Student: The target is a carrier domain-containing protein from Streptomyces: MTKDEAVAAVRDYLQNVVLGSAEEEIAPDAPLLEWGILTSLTTVQLIGHIQTEYGIAIPHDRVVGSNFATIDNIANLLAELSGTPAQV

The starting design is a nanobody: QVQLQESGGGLVQPGGSLRLSCAASGFTVGDAAMSWVRQAPGEGREWVSSISGDPDYPFYAKSVKGRFTIARDNVKNTLYLLMDSLKSDDTAVYYCAKLEGEDGDWHDSWGQGTQVTVSS

Predicted complex (target, then binder):
């Protein structure tokens, strides 16, 4: 999953599944935690969605605010995790 | 120190309305992102609505958008959920939550919940 694909996937989930769609596009640097749309509950739901739809498991030690503060942060994490982590 | 107390739940017919209240202490409601979450019998918890701190921007789950309104009163230090056009699927315990933590780490504080029952 590329960075751009991850940005689109996370934005689509937040806009269409969590918020029920408006035509407003959430900017990749929008402060999701300060907006209150990523809470401890909705973050767990996002993680489950990503695992179900894209097969990417997010380690629990990566579930921290600096990785989830913006769409861009989440997308960076997803691109990292969807790479080839077992090459060592 | 943070305390949240929900009230205003009750039994209502489909199509009816309720206003839930969440009295807050230990922090200023206007300075925090706050949310409503609900849990139906035998179900997991479902996010319902949030409002950002200053400035106030409300957000709604798809299932309630257009029917529910989140608001707060900074003088009374109270968060509200105005629920209109209630459906049986809205039957749940409703919890008020405050997002706690700083950049890089967060958790929620929760109230005890208030029961909303929509039945004919």
């Amino acid at each position: 999953m590329t960075k751009d694909e991850a940005v689109a996937a996370v934005r689509d989930y937040l806009q269409n599944v969590v918020l029920g769609s408006a035509e407003e596009e959430i900017a990749p640097d929008a402060p999701l935690l300060e907006w209150g749309i990523l809470t401890s509950l909705t973050t767990v739901q996002l993680i489950g969605h990503i695992q179900t739809e894209y097969g990417i498991a997010i380690p629990h030690d990566r579930v921290v605010g600096s990785n989830f503060a913006t769409i861009d942060n989440i997308a960076n994490l997803l691109a990292e995790l969807s790479g080839t982590p077992a090459q060592v | 120190q943070v305390q949240l107390q929900e009230s205003g739940g009750g039994l209502v017919q489909p199509g009816g309305s309720l206003r839930l209240s969440c009295a807050a202490s230990g922090f200023t409601v206007g300075d925090a992102a706050m949310s409503w979450v609900r849990q139906a019998p035998g179900e997991g918890r479902e996010w319902v609505s949030s409002i950002s701190g200053d400035p106030d921007y409300p957000f709604y789950a798809k299932s309630v958008k257009g029917r529910f309104t989140i608001a707060r009163d900074n003088v009374k230090n109270t968060l509200y959920l105005l629920m209109d056009s209630l459906k049986s699927d809205d039957t749940a315990v409703y919890y008020c939550a405050k997002l706690e933590g700083e950049d890089g780490d967060w958790h929620d504080s929760w109230g005890q919940g208030t029961q909303v029952t929509v039945s004919s």

How does it sit on the target?

Tutor: Every structure and binding outcome here is computed, not measured. Numbering runs sequentially along each chain, without an antibody scheme.

In the binder's CDR3, W106 lies against target L33, T43, V64, G65 and F68, and L99 touches target T39. Binder D108 hydrogen-bonds to target S40, and G104 pairs backbones with target G65. In CDR2, S50 bonds to the backbone of target G36, S52 meets target W35, and F59 covers target L19, W35 and I37. From the framework, V37 and R45 touch target L41, W47 rests on target V18, L19, I37 and T42, and K62 pairs backbones with target V18. This is our working design, against which binder edits are compared.

Student: What is the verdict on F59M/G104L: tighter, looser or the same?

Tutor: Looser, by prediction. No reliable pose emerges to show what becomes of F59's packing or G104's backbone bond. Losing either the ring or glycine's flexibility could be responsible.

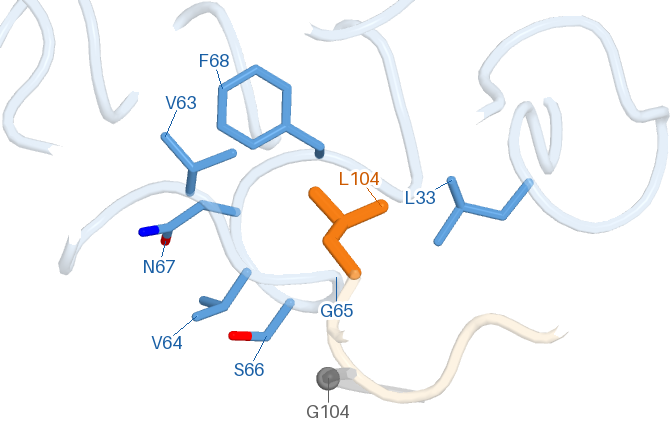
G104L laid onto the earlier pose near target V64, G65 and S66, with the old side chain gray, the new orange and target residues blue. Dashes in these pictures mark polar contacts in a single prediction; some don't hold up in repeat predictions, and the text doesn't count them.

Student: Does S50T/G104K raise, lower or preserve binding?

Tutor: It lowers predicted binding. Both original residues bond to the target's backbone, where larger replacements might crowd the fit, but the variant's placement is too uncertain to tell.

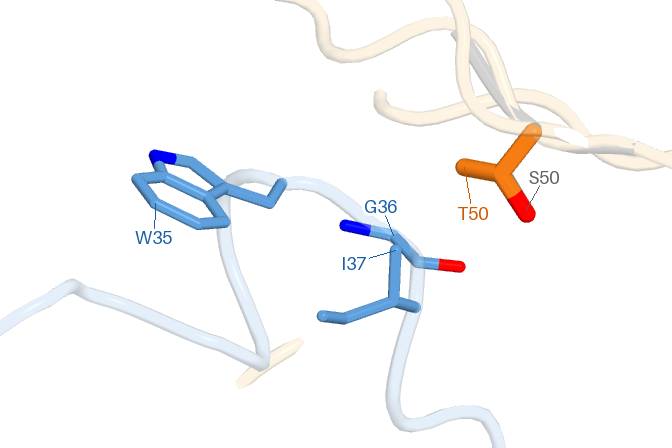
S50T overlaid on the earlier pose beside target W35, G36 and I37.

Student: How would F59M/L99Y change the interaction?

Tutor: It would likely weaken it. A flexible chain replaces the ring on target W35 and I37, and a bulkier residue replaces the leucine on target T39. Without a dependable pose, neither edit can be singled out.

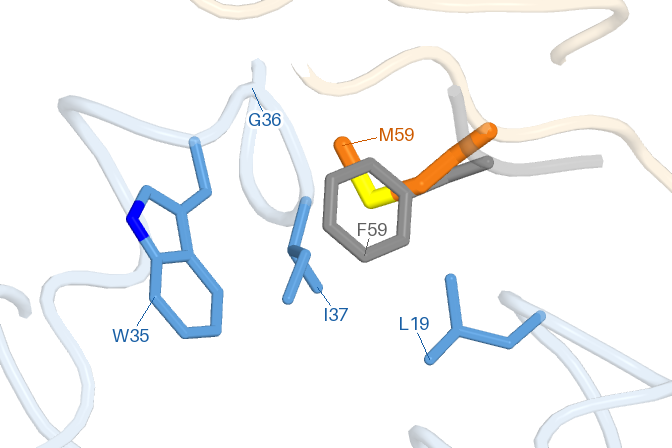
F59M with target L19, W35, G36 and I37.

Student: Predict the consequence of Y57R/E102S for target engagement.

Tutor: Probably stronger engagement, so both edits join the working design. Binder Y57 has no steady contact, whereas R57 lies against target W35, plausibly because arginine's flat, charged tip suits an aromatic ring. Neither E102 nor S102 holds a contact, though removing that charge may also contribute.

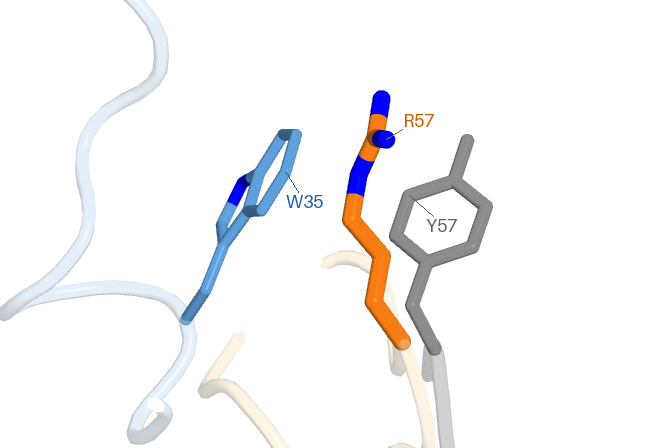
Y57R beside target W35.

Student: After F59I, how well does this binder bind?

Tutor: Far less well, the prediction says, and it finds no settled position. Isoleucine is also hydrophobic, so the patch formed by target L19, W35 and I37 seems to need phenylalanine's shape or reach too.

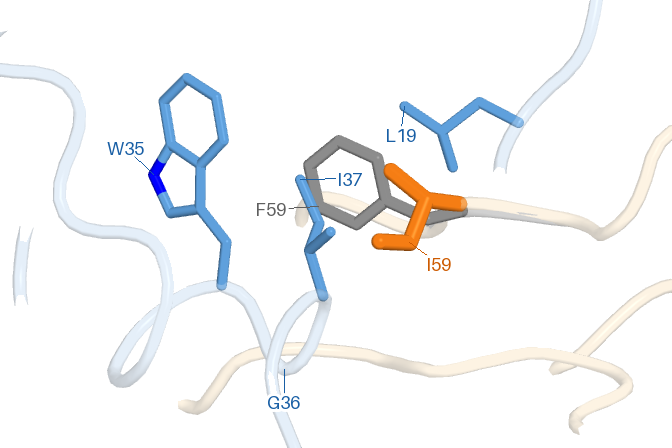
F59I placed on the earlier pose near target L19, W35 and I37.

Student: Is S50T/W106V tighter, looser or the same?

Tutor: Much looser, as modelled, with no trustworthy pose. Valine may be too short to replace W106 across target L33, T43, V63, V64, G65 and F68, but threonine could equally disturb the bond to target G36.

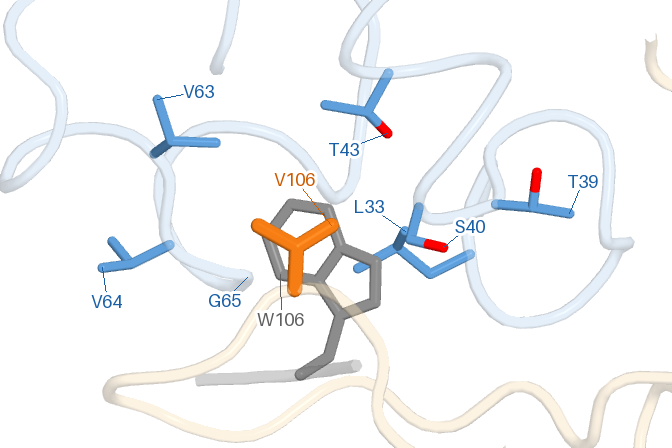
W106V among target L33, T43, V64 and G65.

Student: Does D108E raise, lower or preserve binding?

Tutor: It raises computed binding and is carried forward. In the working design, D108 bonds to target S40. E108 does so too, while also bonding to that residue's backbone and nestling against target T39 and S40, so the extra methylene apparently improves its reach. Binder D103 also gains a backbone bond with target G65.

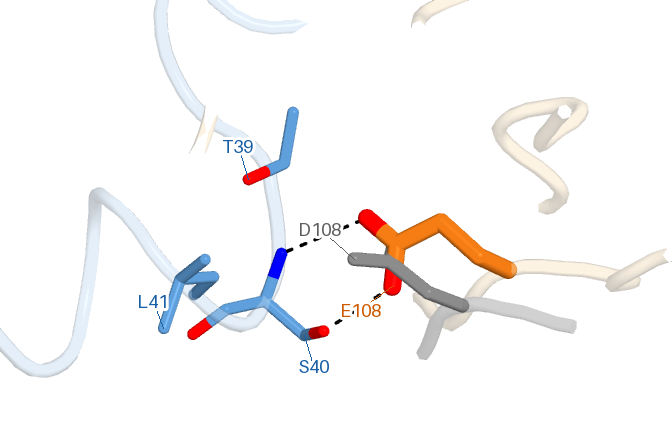
D108E beside target T39, S40 and L41.

Student: How would F59Y/G104Y change the interaction?

Tutor: It is expected to weaken it. Y59 keeps phenylalanine's partners, and Y104, like glycine, only grazes target V64, so the local contacts don't explain this. Binder K62 does lose its backbone bond with target V18, perhaps reflecting a small shift.

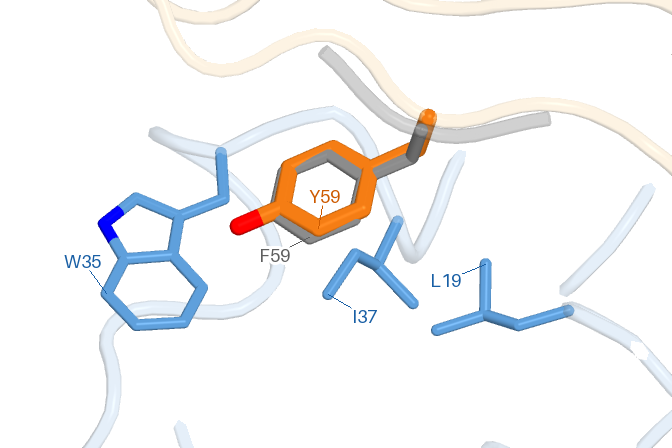
F59Y with target L19, W35 and I37.

Student: What do you predict for engagement with A33V/W106I?

Tutor: Probably far stronger engagement, and the working design takes both edits. Binder A33 only skims the target, while V33 rests against target E34. I106 gives up target V63 and F68, keeps L33, T43, V64 and G65, and adds T39 and S40.

The binder's CDR3 contacts also change: S102 gains a backbone bond with target G65, D103 loses those with target G65 and S66, and L99 leaves target L33. A compact side chain may let the loop seat better, but neither edit is tested alone.

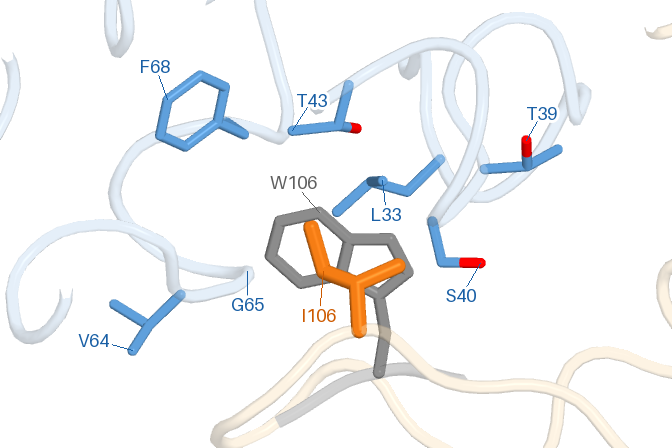
W106I among target L33, T39, S40, T43, V64 and G65.

Student: How well does it bind after E108Q?

Tutor: Less well, by prediction. Q108 still bonds to target S40, but no longer to its backbone, suggesting that a carboxylate is the better acceptor there. Binder S102 also loses its bond with target G65, and I106 trades target T39 for F68. New packing by Q108 on target T39 and L99 on target L33 apparently doesn't compensate.

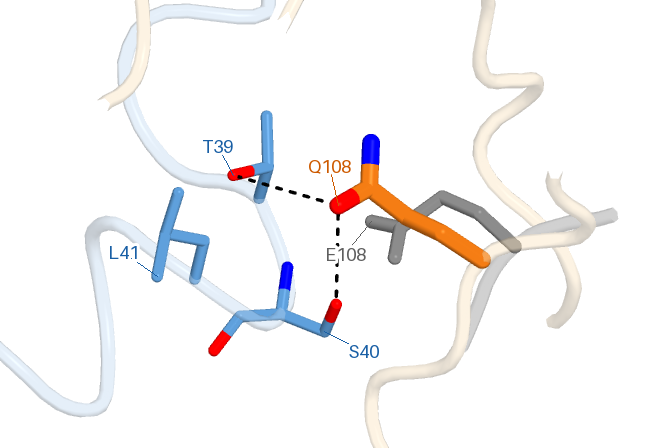
E108Q beside target T39, S40 and L41.

Student: Your verdict on G104D/E108P?

Tutor: Predicted to be far looser, with no clear placement. Proline cannot reproduce glutamate's side-chain bonds to target S40, and aspartate may strain the loop where glycine bonds to target G65. Either could matter.

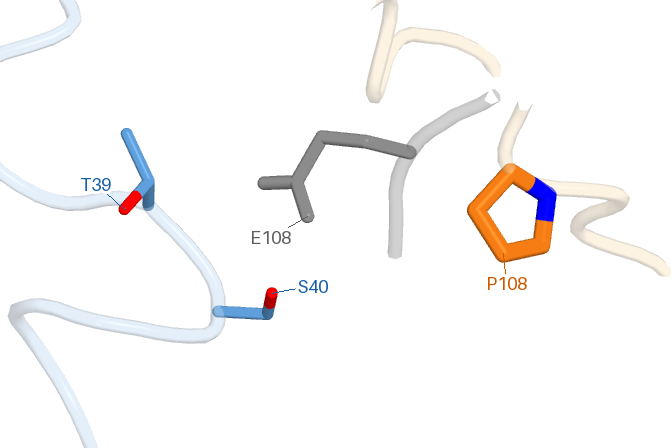
E108P overlaid on the earlier pose near target T39 and S40.

Student: Would S50N/S52K raise, lower or preserve binding?

Tutor: It sharply lowers predicted binding. S50 bonds to target G36, and S52 now just brushes target E34 and W35. Longer side chains may not fit there, though no reliable pose confirms it.

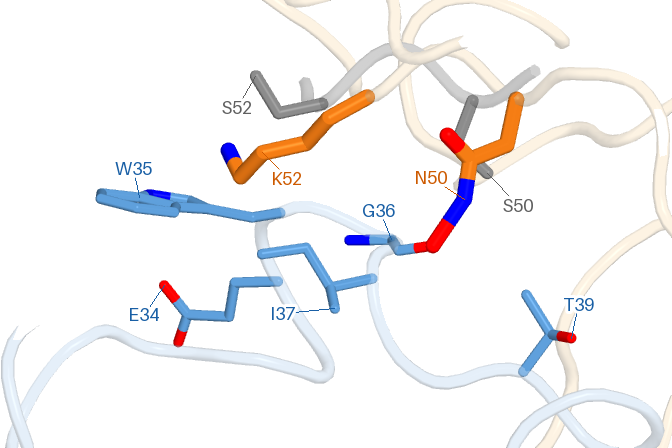
S50N/S52K with target E34, W35, G36 and I37.

Student: How would S50Y/F59Y alter the interaction?

Tutor: It would likely weaken it greatly, leaving the pose unresolved. Y59 keeps its contacts in an earlier variant, so I suspect the large ring replacing serine against target G36, although the pairing prevents a firm answer.

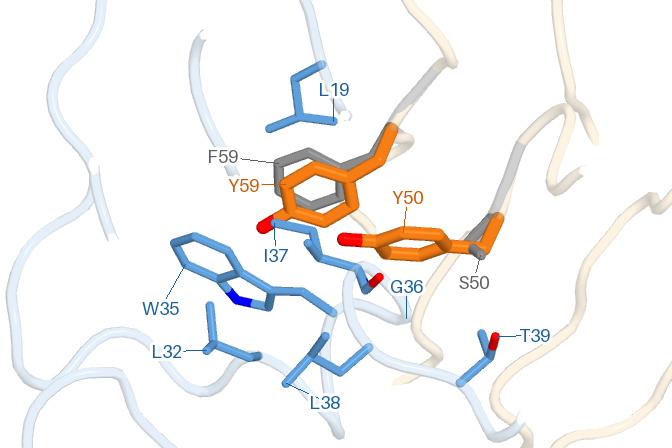
S50Y/F59Y laid onto the earlier pose near target L19, W35, G36 and I37.

Student: Predict what F59S does to engagement.

Tutor: Probably far weaker engagement, and the binder cannot be placed convincingly. A small polar serine presumably leaves target W35 and I37 without the cover that phenylalanine provides.

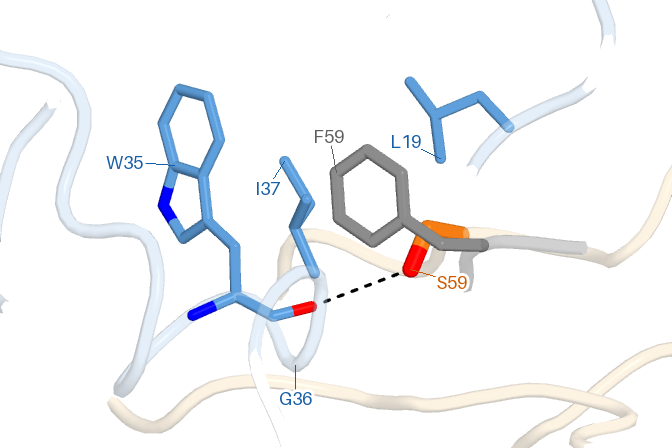
F59S with target L19, W35 and I37.

Student: After S52W, how well does it bind?

Tutor: Much less well, as computed. Serine's light touch on target E34 and W35 need not mean there is room to fill. Tryptophan may crowd that edge, but its placement is uncertain.

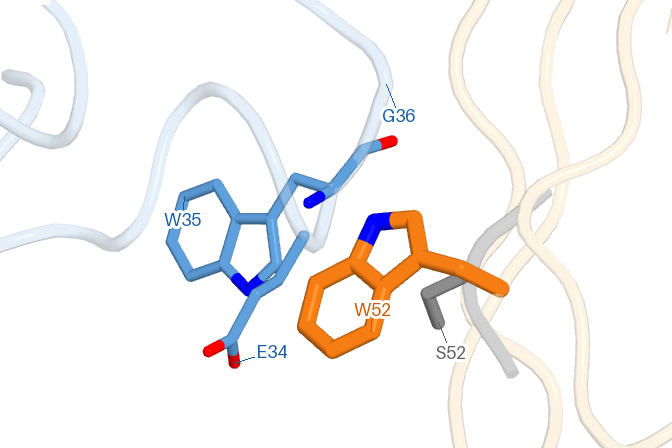
S52W placed on the earlier pose beside target E34, W35 and G36.

Student: Tighter, looser or the same with V33Y/D105W?

Tutor: Far looser in the prediction, with no credible pose. Binder V33 sits against target E34, while D105 hardly reaches target V63 and V64. A large aromatic at either position could obstruct the approach.

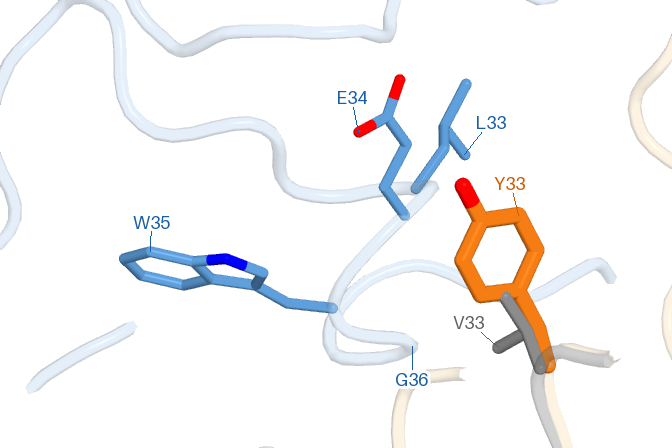
V33Y overlaid on the earlier pose near target L33, E34, W35 and G36.

Student: Does F59I/I106N raise, lower or preserve binding?

Tutor: It lowers expected binding greatly, and no firm pose emerges. F59I alone is already very costly in an earlier variant. Polar asparagine may suit target L33 and V64 poorly, but its share is unknown.

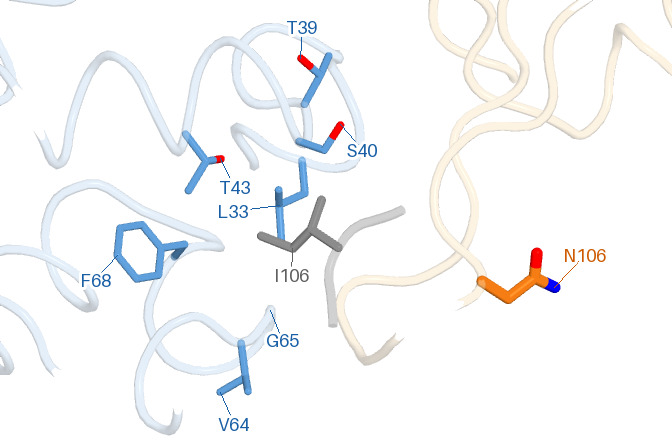
I106N laid onto the earlier pose among target L33, T39, T43 and V64.

Student: How would G104D/E108A change the interaction?

Tutor: It is predicted to weaken it severely. Alanine has no side-chain group to bond with target S40, and aspartate may disrupt the backbone pairing with target G65. With the pose in doubt, both explanations remain inferences.

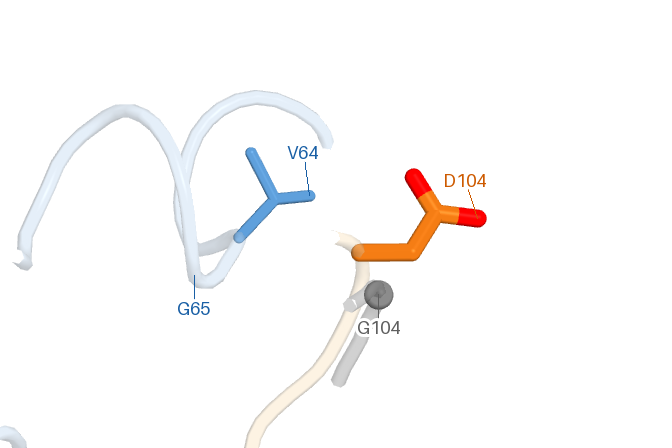
G104D beside target V64 and G65.

Student: Which design comes out best overall?

Tutor: The working design carrying A33V/Y57R/E102S/W106I/D108E, which has a confidently modelled interface and is predicted to bind far better than the start: QVQLQESGGGLVQPGGSLRLSCAASGFTVGDAVMSWVRQAPGEGREWVSSISGDPDRPFYAKSVKGRFTIARDNVKNTLYLLMDSLKSDDTAVYYCAKLEGSDGDIHESWGQGTQVTVSS

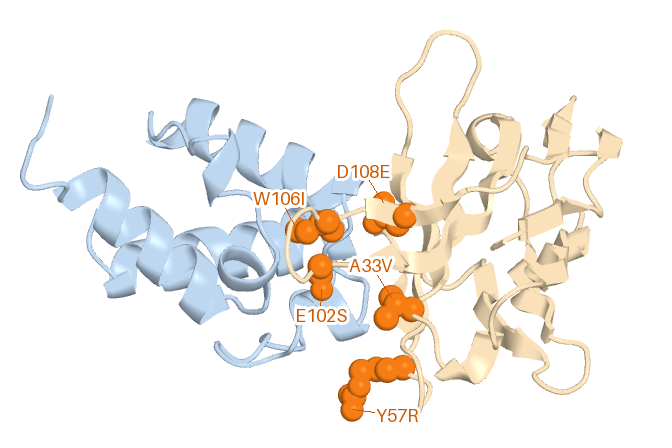
The whole final complex, with the target pale blue, the binder pale orange and side chains that differ from the start as orange spheres.

Student: So what does this target want from a binder?

Tutor: The predictions favor phenylalanine at binder position 59, over target W35 and I37, and glutamate at 108, long enough to bond with target S40 and its backbone. Single edits support both choices.

From paired edits, they favor a compact hydrophobic isoleucine at 106 among target L33, T43 and V64, valine at 33 against target E34, and arginine at 57 on target W35. They also favor small residues along the target's backbone: S50 at target G36, and S102 and G104 at target G65.

The framework contributes too, although no variant tests it: W47 lies on target V18, L19 and T42, K62 bonds to target V18, and K65 to target S21.

The predictions argue against losing the ring at binder position 59, neutralizing 108 or adding bulk at 52. Less directly, since those edits always come in pairs, they also argue against enlarging S50, replacing G104, or putting large aromatics at 33 and 105.